How can one small protein cover an oily patch while also accommodating the charges crowded beside it? This site on the bacterial endodeoxyribonuclease RusA posed that problem, with a helix that ran from acidic and basic side chains to hydrophobic ones, flanked by loops. The binder was an 87-residue minibinder. All structures and binding effects described here were predicted by computation, and none was measured in an experiment.

Target sequence: MTVESLKIVLTGETPSKKNSRVVDRRTGRTFPSAAFRKWHDEKVFEALTNCRGGIPQPPLKIRFVFTHGDLRRRDSDNQASSVLDLLVDTKIIPDDGWNVVRNIEIANGYEKGKPSVSVEISAAE

Starting binder sequence: NKKRRRELLKFGFVILKYAVRQLKRRLKEKGLERKKDEVYKKQKKVKKKIKRFLEEMDESQTNFEVWVQLATLIINEFDEHGKKLMQ

The predicted pose of the binder on its target:
């Protein structure tokens, strides 16, 4: 039996965690906005219901394909960071440091009104 | 097999954490924050159900199959409980 990869599909446009931060005025520290946290918690369940395959052993390669629903400017690394946080927080991957995530690939596409991200996690060669 | 069950249990508890947070958020949105203790009581019951499920699971199943079953169990428990709390 072979463990090939884990594939996850999330609907919607991925928000940028960096651009969704709120500053605690008392301490100067930042924390995620309520809207970002709502996205995060909702996508946990979507990831688990839209996944297929098996969990490969680290070190890992992760390929993101972002399909954008509009043509607004977005930073690809910020969106990928948001999804990486989701993967770590759910324990789908143990950590996003380079000793675990050896390779990251990001691709972008466009489909008007139908944004999504697909995530493929496989063993790094 | 002990190591596998321990890892699947950790996964189940992570998903349970997010289900609890989601239900509490829905209660707050409807002005029902006073019912949060019922959510914590449900959480304790579901923790026991997850443990029992993993003790009784078919060991021939892949981790992916068990993972989907755990998520489904947790989602169903909190959807049903949420409807009851919102009535």
């Amino acid at each position: 039996m072979t463990v090939e990869s884990l594939k996850i599909v999330l609907t919607g446009e991925t928000p940028s965690k960096k651009n969704s931060r709120v500053v605690d005025r008392r301490t100067g520290r930042t924390f995620p906005s309520a809207a970002f946290r709502k996205w995060h918690d909702e996508k946990v369940f979507e990831a688990l219901t839209n996944c297929r395959g098996g969990i490969p052993q680290p070190p890992l390669k992760i390929r993101f394909v972002f399909t954008h629903g509009d043509l607004r400017r977005r930073d690809s690394d910020n969106q990928a960071s948001s999804v990486l946080d989701l993967l770590v927080d759910t324990k789908i991957i143990p950590d996003d440091g380079w000793n675990v995530v050896r390779n990251i690939e990001i691709a972008n596409g466009y489909e008007k009104g139908k944004p999504s991200v697909s995530v493929e996690i496989s063993a790094a060669e | 097999n002990k190591k596998r069950r321990r890892e699947l249990l950790k996964f189940g508890f992570v998903i349970l954490k997010y289900a609890v947070r989601q239900l509490k958020r829905r209660l707050k949105e409807k002005g029902l924050e006073r019912k949060k203790d019922e959510v914590y009581k449900k959480q304790k019951k579901v923790k026991k159900k997850i443990k029992r499920f993993l003790e009784e699971m078919d060991e021939s199943q892949t981790n992916f199959e068990v993972w989907v079953q755990l998520a489904t169990l947790i989602i169903n428990e909190f959807d049903e409980h949420g409807k009851k709390l919102m009535q």

In the starting model, the binder's first helix laid Phe11, Ile15 and Ala19 over the patch formed by target Phe45 and Leu48. Further along, binder Tyr18 met target His40, Val44 and Asp89, while binder Arg21 and Arg25 formed salt bridges with target Asp41. The binder's third helix contributed Phe64, Trp67, Ala71 and Ile75. Each variant was compared with the baseline, meaning the best design up to that point.

When binder Arg25, in the first helix, was changed to Tyr, the variant was predicted to bind about as strongly as before. Tyrosine still lay against target Lys38 but gave up the salt bridge to Asp41. Its broad ring may have compensated for the missing charge pair. The baseline kept arginine.

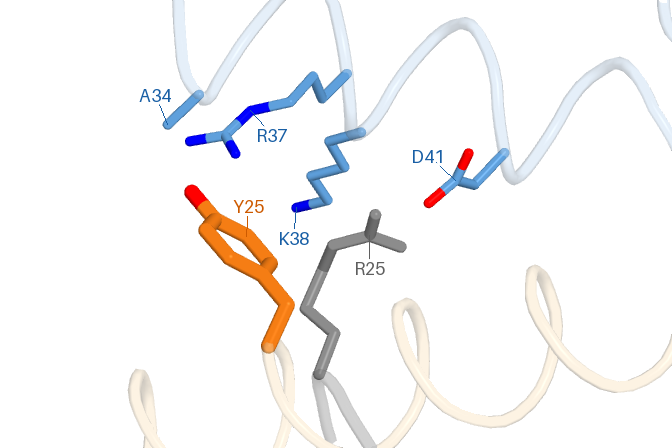
Binder Arg25 to Tyr, with the old side chain in gray, the new one in orange, and target Ala34, Arg37, Lys38 and Asp41 in blue. These views use one predicted model apiece and draw its polar contacts as dashes; the text counts only contacts that most of the models share.

For the Arg21 to Asn variant, a turn earlier on that helix, predicted affinity fell. Arginine had paired with target Asp41 despite sitting near the positive Arg37. The variant could not be placed reliably, so it is only an inference that the short, neutral asparagine lost more in attraction than it saved in repulsion.

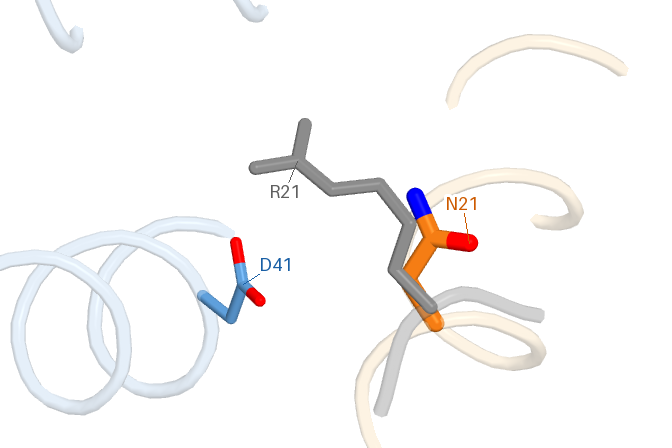
Binder Arg21 to Asn, beside target Asp41.

Engineered into the baseline's first helix, Phe11 to Val loosened modelled binding. The phenyl ring had rested on target Leu48. No dependable structure emerged for the variant, but valine, though also hydrophobic, was plausibly too short to cover the same surface.

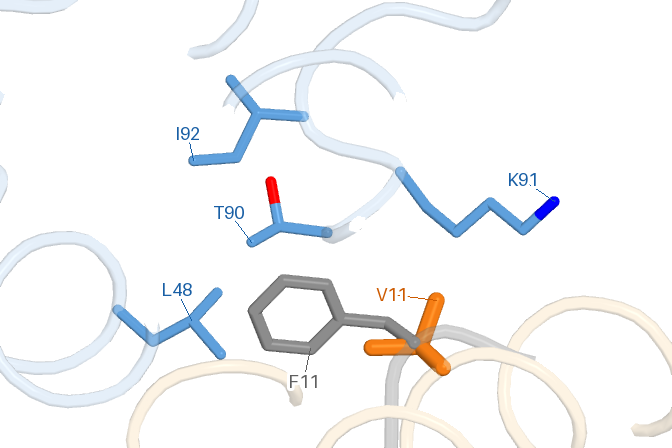
Binder Phe11 to Val, with target Leu48, Thr90, Lys91 and Ile92.

Introduced into the binder's third helix, Phe64 to Met was a neutral change for predicted binding. Phenylalanine had lain along target Cys51, Arg52 and Gly53. Methionine kept Cys51 and reached target Leu6 and Ile55 instead, apparently trading one set of contacts for another of similar worth. Phe64 stayed.

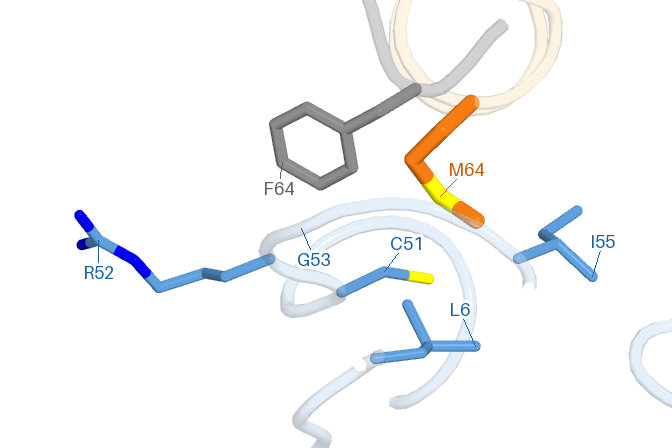
Binder Phe64 to Met, among target Leu6, Cys51, Arg52, Gly53 and Ile55.

With the starting design still the baseline, Ile15 to Trp in the first helix left computed affinity about level. Isoleucine had touched both target Phe45 and Leu48, whereas tryptophan touched only Leu48, and binder Arg25 now sat near the like charge of target Lys38. The larger ring seemed to offer no net advantage and was not adopted.

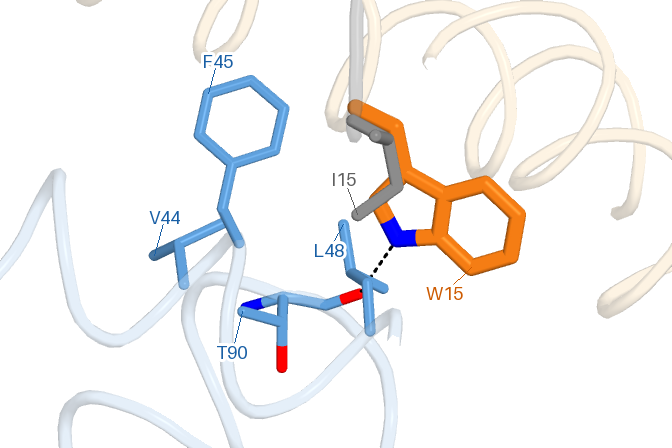
Binder Ile15 to Trp, with target Val44, Phe45, Leu48 and Thr90.

When Ala19 in the binder's first helix was changed to Trp, the variant was expected to bind less strongly. Alanine's methyl group had sat directly against target Phe45. Where helices approach that closely, an indole ring may have no room, although the variant's placement was too uncertain to show this.

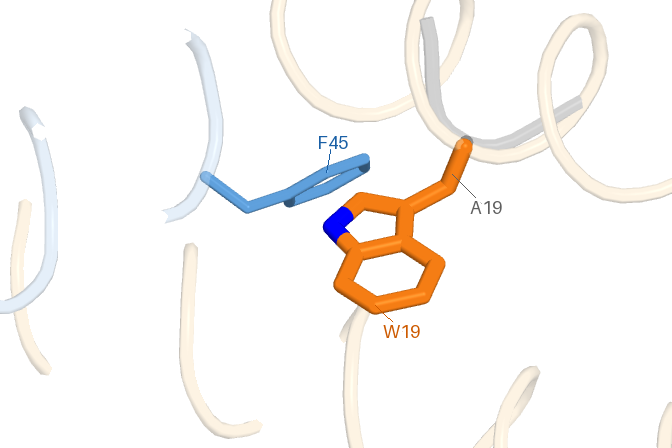
Binder Ala19 to Trp, laid onto the earlier design's pose beside target Phe45.

For the Phe64 to Asp variant, in the third helix, modelled affinity dropped. The prediction gave no trustworthy arrangement to compare with phenylalanine's contacts along target Cys51 to Gly53. Since methionine had been tolerated, the likely difficulty was a short, charged group, which is costly to strip of water, in a place suited to nonpolar packing.

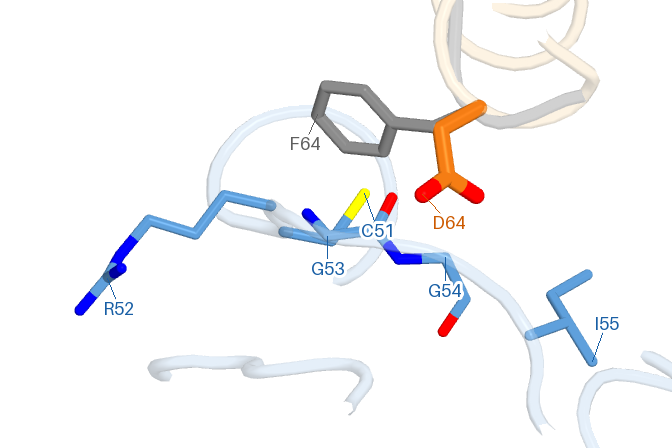
Binder Phe64 to Asp, laid onto the earlier design's pose near target Cys51 through Ile55.

Built into the baseline's first helix, Ile15 to Leu greatly tightened predicted binding. Leucine touched target Phe45 and Leu48, just as isoleucine had, but its surroundings changed. Binder Phe11 gained contact with target Thr90, binder Gln22 with target Glu42, and binder Ala71 with target Phe45, while binder Trp67 left target Ile55. Leucine branches one carbon further from the backbone than its isomer, and that shape may have let the helices seat better. Leu15 was carried forward.

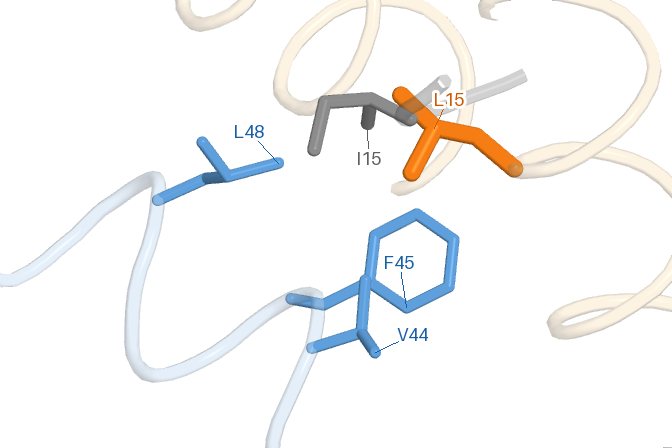
Binder Ile15 to Leu, with target Val44, Phe45 and Leu48.

Introduced into this new baseline, Gln22 to Tyr in the first helix was a large setback for computed binding. Both side chains lay against target Glu42. Elsewhere, however, binder Phe11 lost target Leu48, and binder Arg25 came near the positive target Arg37. The cost may therefore have come from a shift spread along the helix.

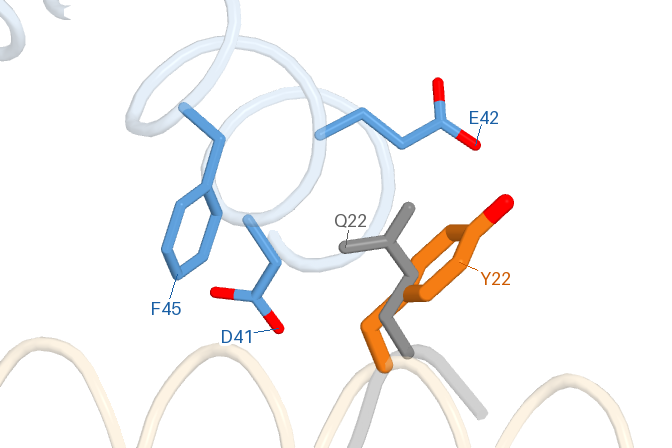
Binder Gln22 to Tyr, with target Asp41, Glu42 and Phe45.

Against the same baseline, Ile75 to Lys in the third helix raised predicted affinity. Lysine kept the contact with target Phe45, while binder Tyr18 lost its own contact with that ring. A lysine can lay its hydrocarbon stem on an aromatic surface and leave its charge in water, but the contacts did not explain the gain. Lys75 joined Leu15 in the baseline.

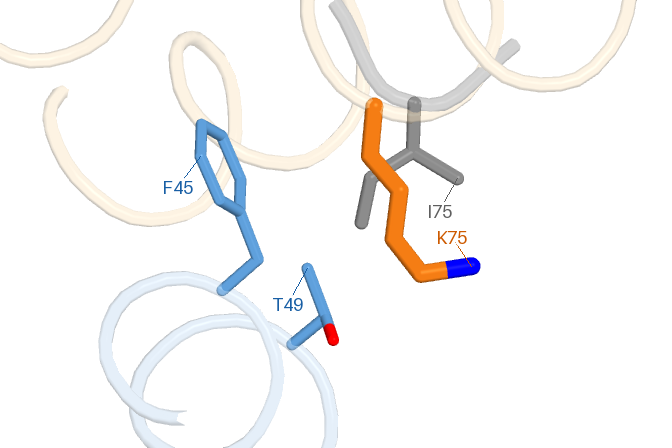
Binder Ile75 to Lys, near target Phe45 and Thr49.

When binder Tyr18, in the first helix, was changed to Phe, the variant was predicted to bind less strongly. Tyrosine had rested on target His40 and Val44. Without the hydroxyl, the ring kept Val44 but left His40 and met Asp41 and Phe45. The polar tip may have helped orient the ring at the border between the charged and oily surfaces.

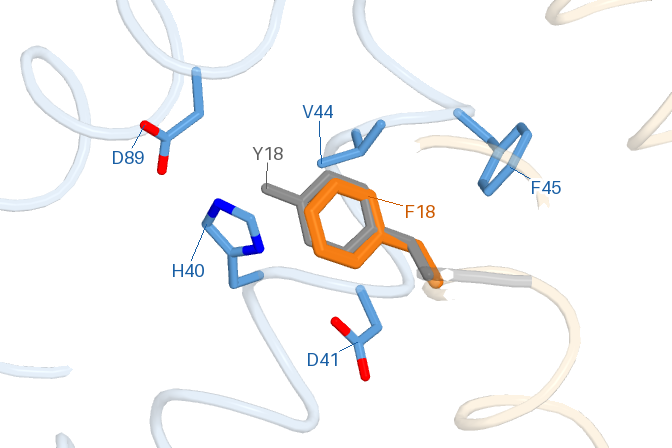
Binder Tyr18 to Phe, among target His40, Asp41, Val44, Phe45 and Asp89.

For Ala19 to Trp, now made in the baseline carrying Leu15 and Lys75, computed affinity fell again. Tryptophan did contact target Phe45, as alanine had, but binder Lys75 lost that ring and binder Phe11 lost target Leu48. This suggested that the bulky side chain acted as a wedge, keeping its own contact at the expense of others.

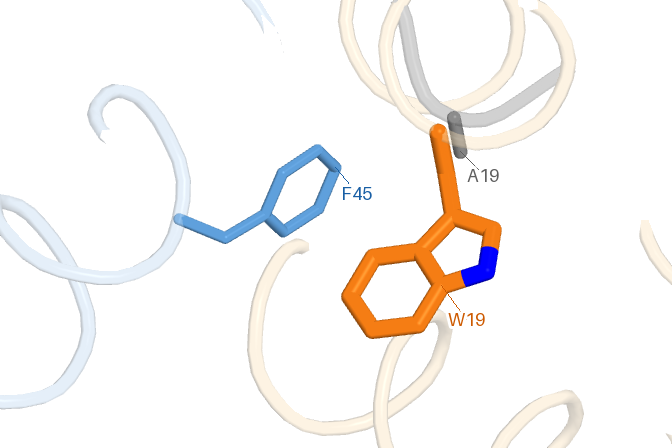
Binder Ala19 to Trp, beside target Phe45.

Engineered into the baseline's first helix, Arg25 to Lys sharply loosened modelled binding. Arginine had pressed against target Lys38 and paired with Asp41, whereas lysine only grazed Ala34 and Lys38 and made no salt bridge. Tyrosine, in the starting design, had lost the bridge but kept the packing without evident cost. Reach and a broad, flat end group thus seemed to matter more than positive charge alone.

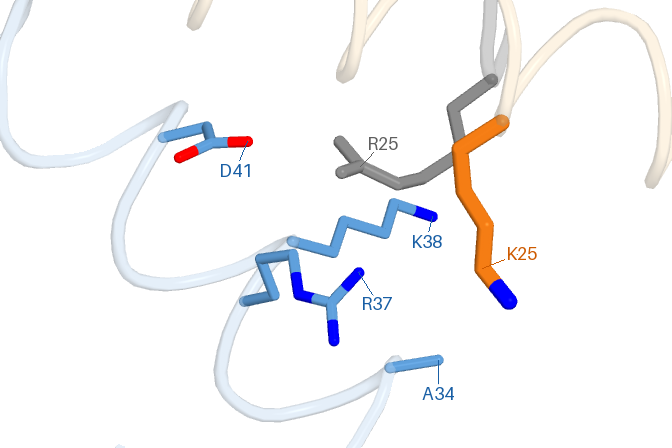
Binder Arg25 to Lys, with target Ala34, Arg37, Lys38 and Asp41.

Introduced into the binder's third helix, Trp67 to Arg was an improvement for predicted binding. Each side chain leaned on target Lys91, and no new salt bridge appeared, so the contacts left the result unexplained. Possibly a flexible chain with a polar end suited this spot better than a rigid indole. Arg67 was carried forward with Leu15 and Lys75.

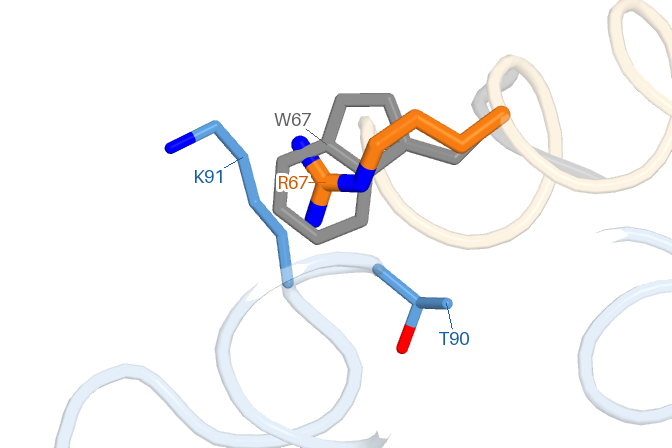
Binder Trp67 to Arg, beside target Thr90 and Lys91.

With that design as the baseline, Gln22 to Trp in the first helix kept expected affinity about the same. Tryptophan retained the contact with target Glu42, while binder Arg21 settled against target Asp41 and away from Arg37. Bulk alone was therefore unlikely to explain the earlier tyrosine result, although the baselines differed. Gln22 remained.

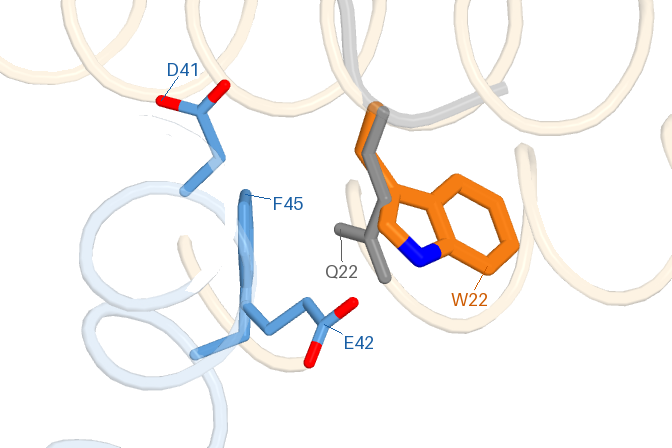
Binder Gln22 to Trp, with target Asp41, Glu42 and Phe45.

When binder Gln22 was instead changed to Asp, the variant was predicted to bind about as strongly as the baseline. Packing against target Glu42 gave way to a close approach between negative charges. That would ordinarily be unfavorable, but surrounding water may have screened the repulsion. The substitution was not kept.

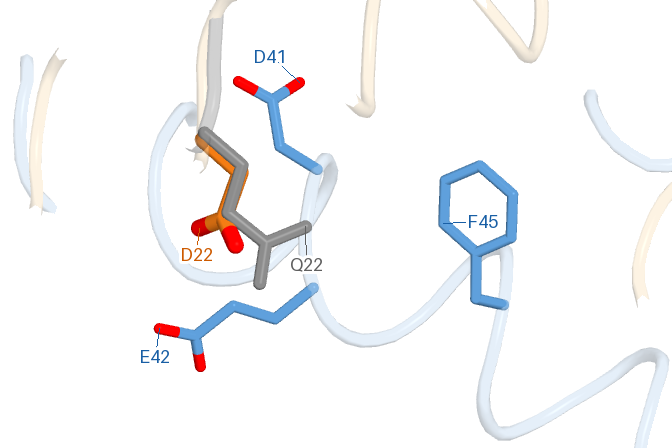
Binder Gln22 to Asp, with target Asp41, Glu42 and Phe45.

For the Leu15 to Trp variant, in the first helix, predicted affinity fell steeply. Tryptophan still reached target Phe45 and Leu48, but binder Phe11 lost target Thr90, binder Tyr18 lost target Asp41, and binder Arg21 moved away from target Arg37. Tryptophan had earlier only matched isoleucine, so here it probably surrendered the fit that leucine had provided.

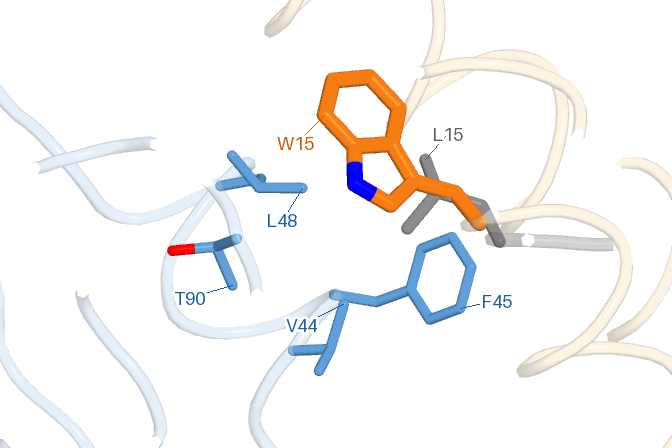
Binder Leu15 to Trp, with target Val44, Phe45, Leu48 and Thr90.

Built into the baseline's third helix, Val68 to Phe loosened computed binding. Valine had only brushed target Leu48 and Cys51, and phenylalanine lay against target Thr49 instead. The ring may have been too large for the gap beside valine, although the contacts alone did not establish why it fared worse.

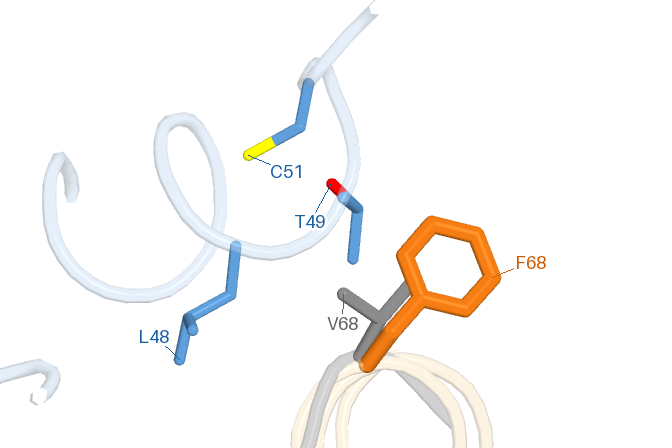
Binder Val68 to Phe, near target Leu48, Thr49 and Cys51.

The best design overall combined Ile15 to Leu, Ile75 to Lys and Trp67 to Arg. It was predicted to bind far better than the starting design, and its interface was modelled with confidence.

Final binder sequence: NKKRRRELLKFGFVLLKYAVRQLKRRLKEKGLERKKDEVYKKQKKVKKKIKRFLEEMDESQTNFEVRVQLATLIKNEFDEHGKKLMQ

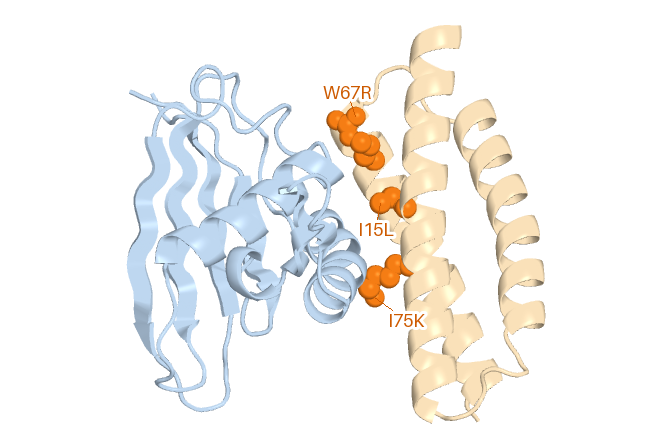
The whole final complex, with the target in pale blue, the binder in pale orange, and the side chains that differ from the start as orange spheres.

Taken together, the predictions favored a closely fitted hydrophobic cover for target Phe45 and Leu48. On the binder's first helix, that meant a large ring at position 11, leucine at 15 and a small alanine at 19. Toward the charged end of the site, they favored tyrosine over phenylalanine at binder position 18 and arginines at 21 and 25 within reach of target Asp41. Position 25 appeared to need enough surface to lie along target Lys38, which also paired with binder Glu29 in the final model.

On the binder's third helix, the predictions favored a sizeable nonpolar side chain, phenylalanine or methionine, at 64 beside target Cys51. They also favored long, flexible, basic side chains at 67 and 75, against target Lys91 and Phe45 respectively. Binder position 22 accepted glutamine, tryptophan or aspartate, though tyrosine fared very poorly in the baseline where it was tried. The models argued against extra bulk at binder positions 15, 19 and 68, shorter side chains at 11 and 21, aspartate at 64, and treating lysine as a substitute for arginine at 25.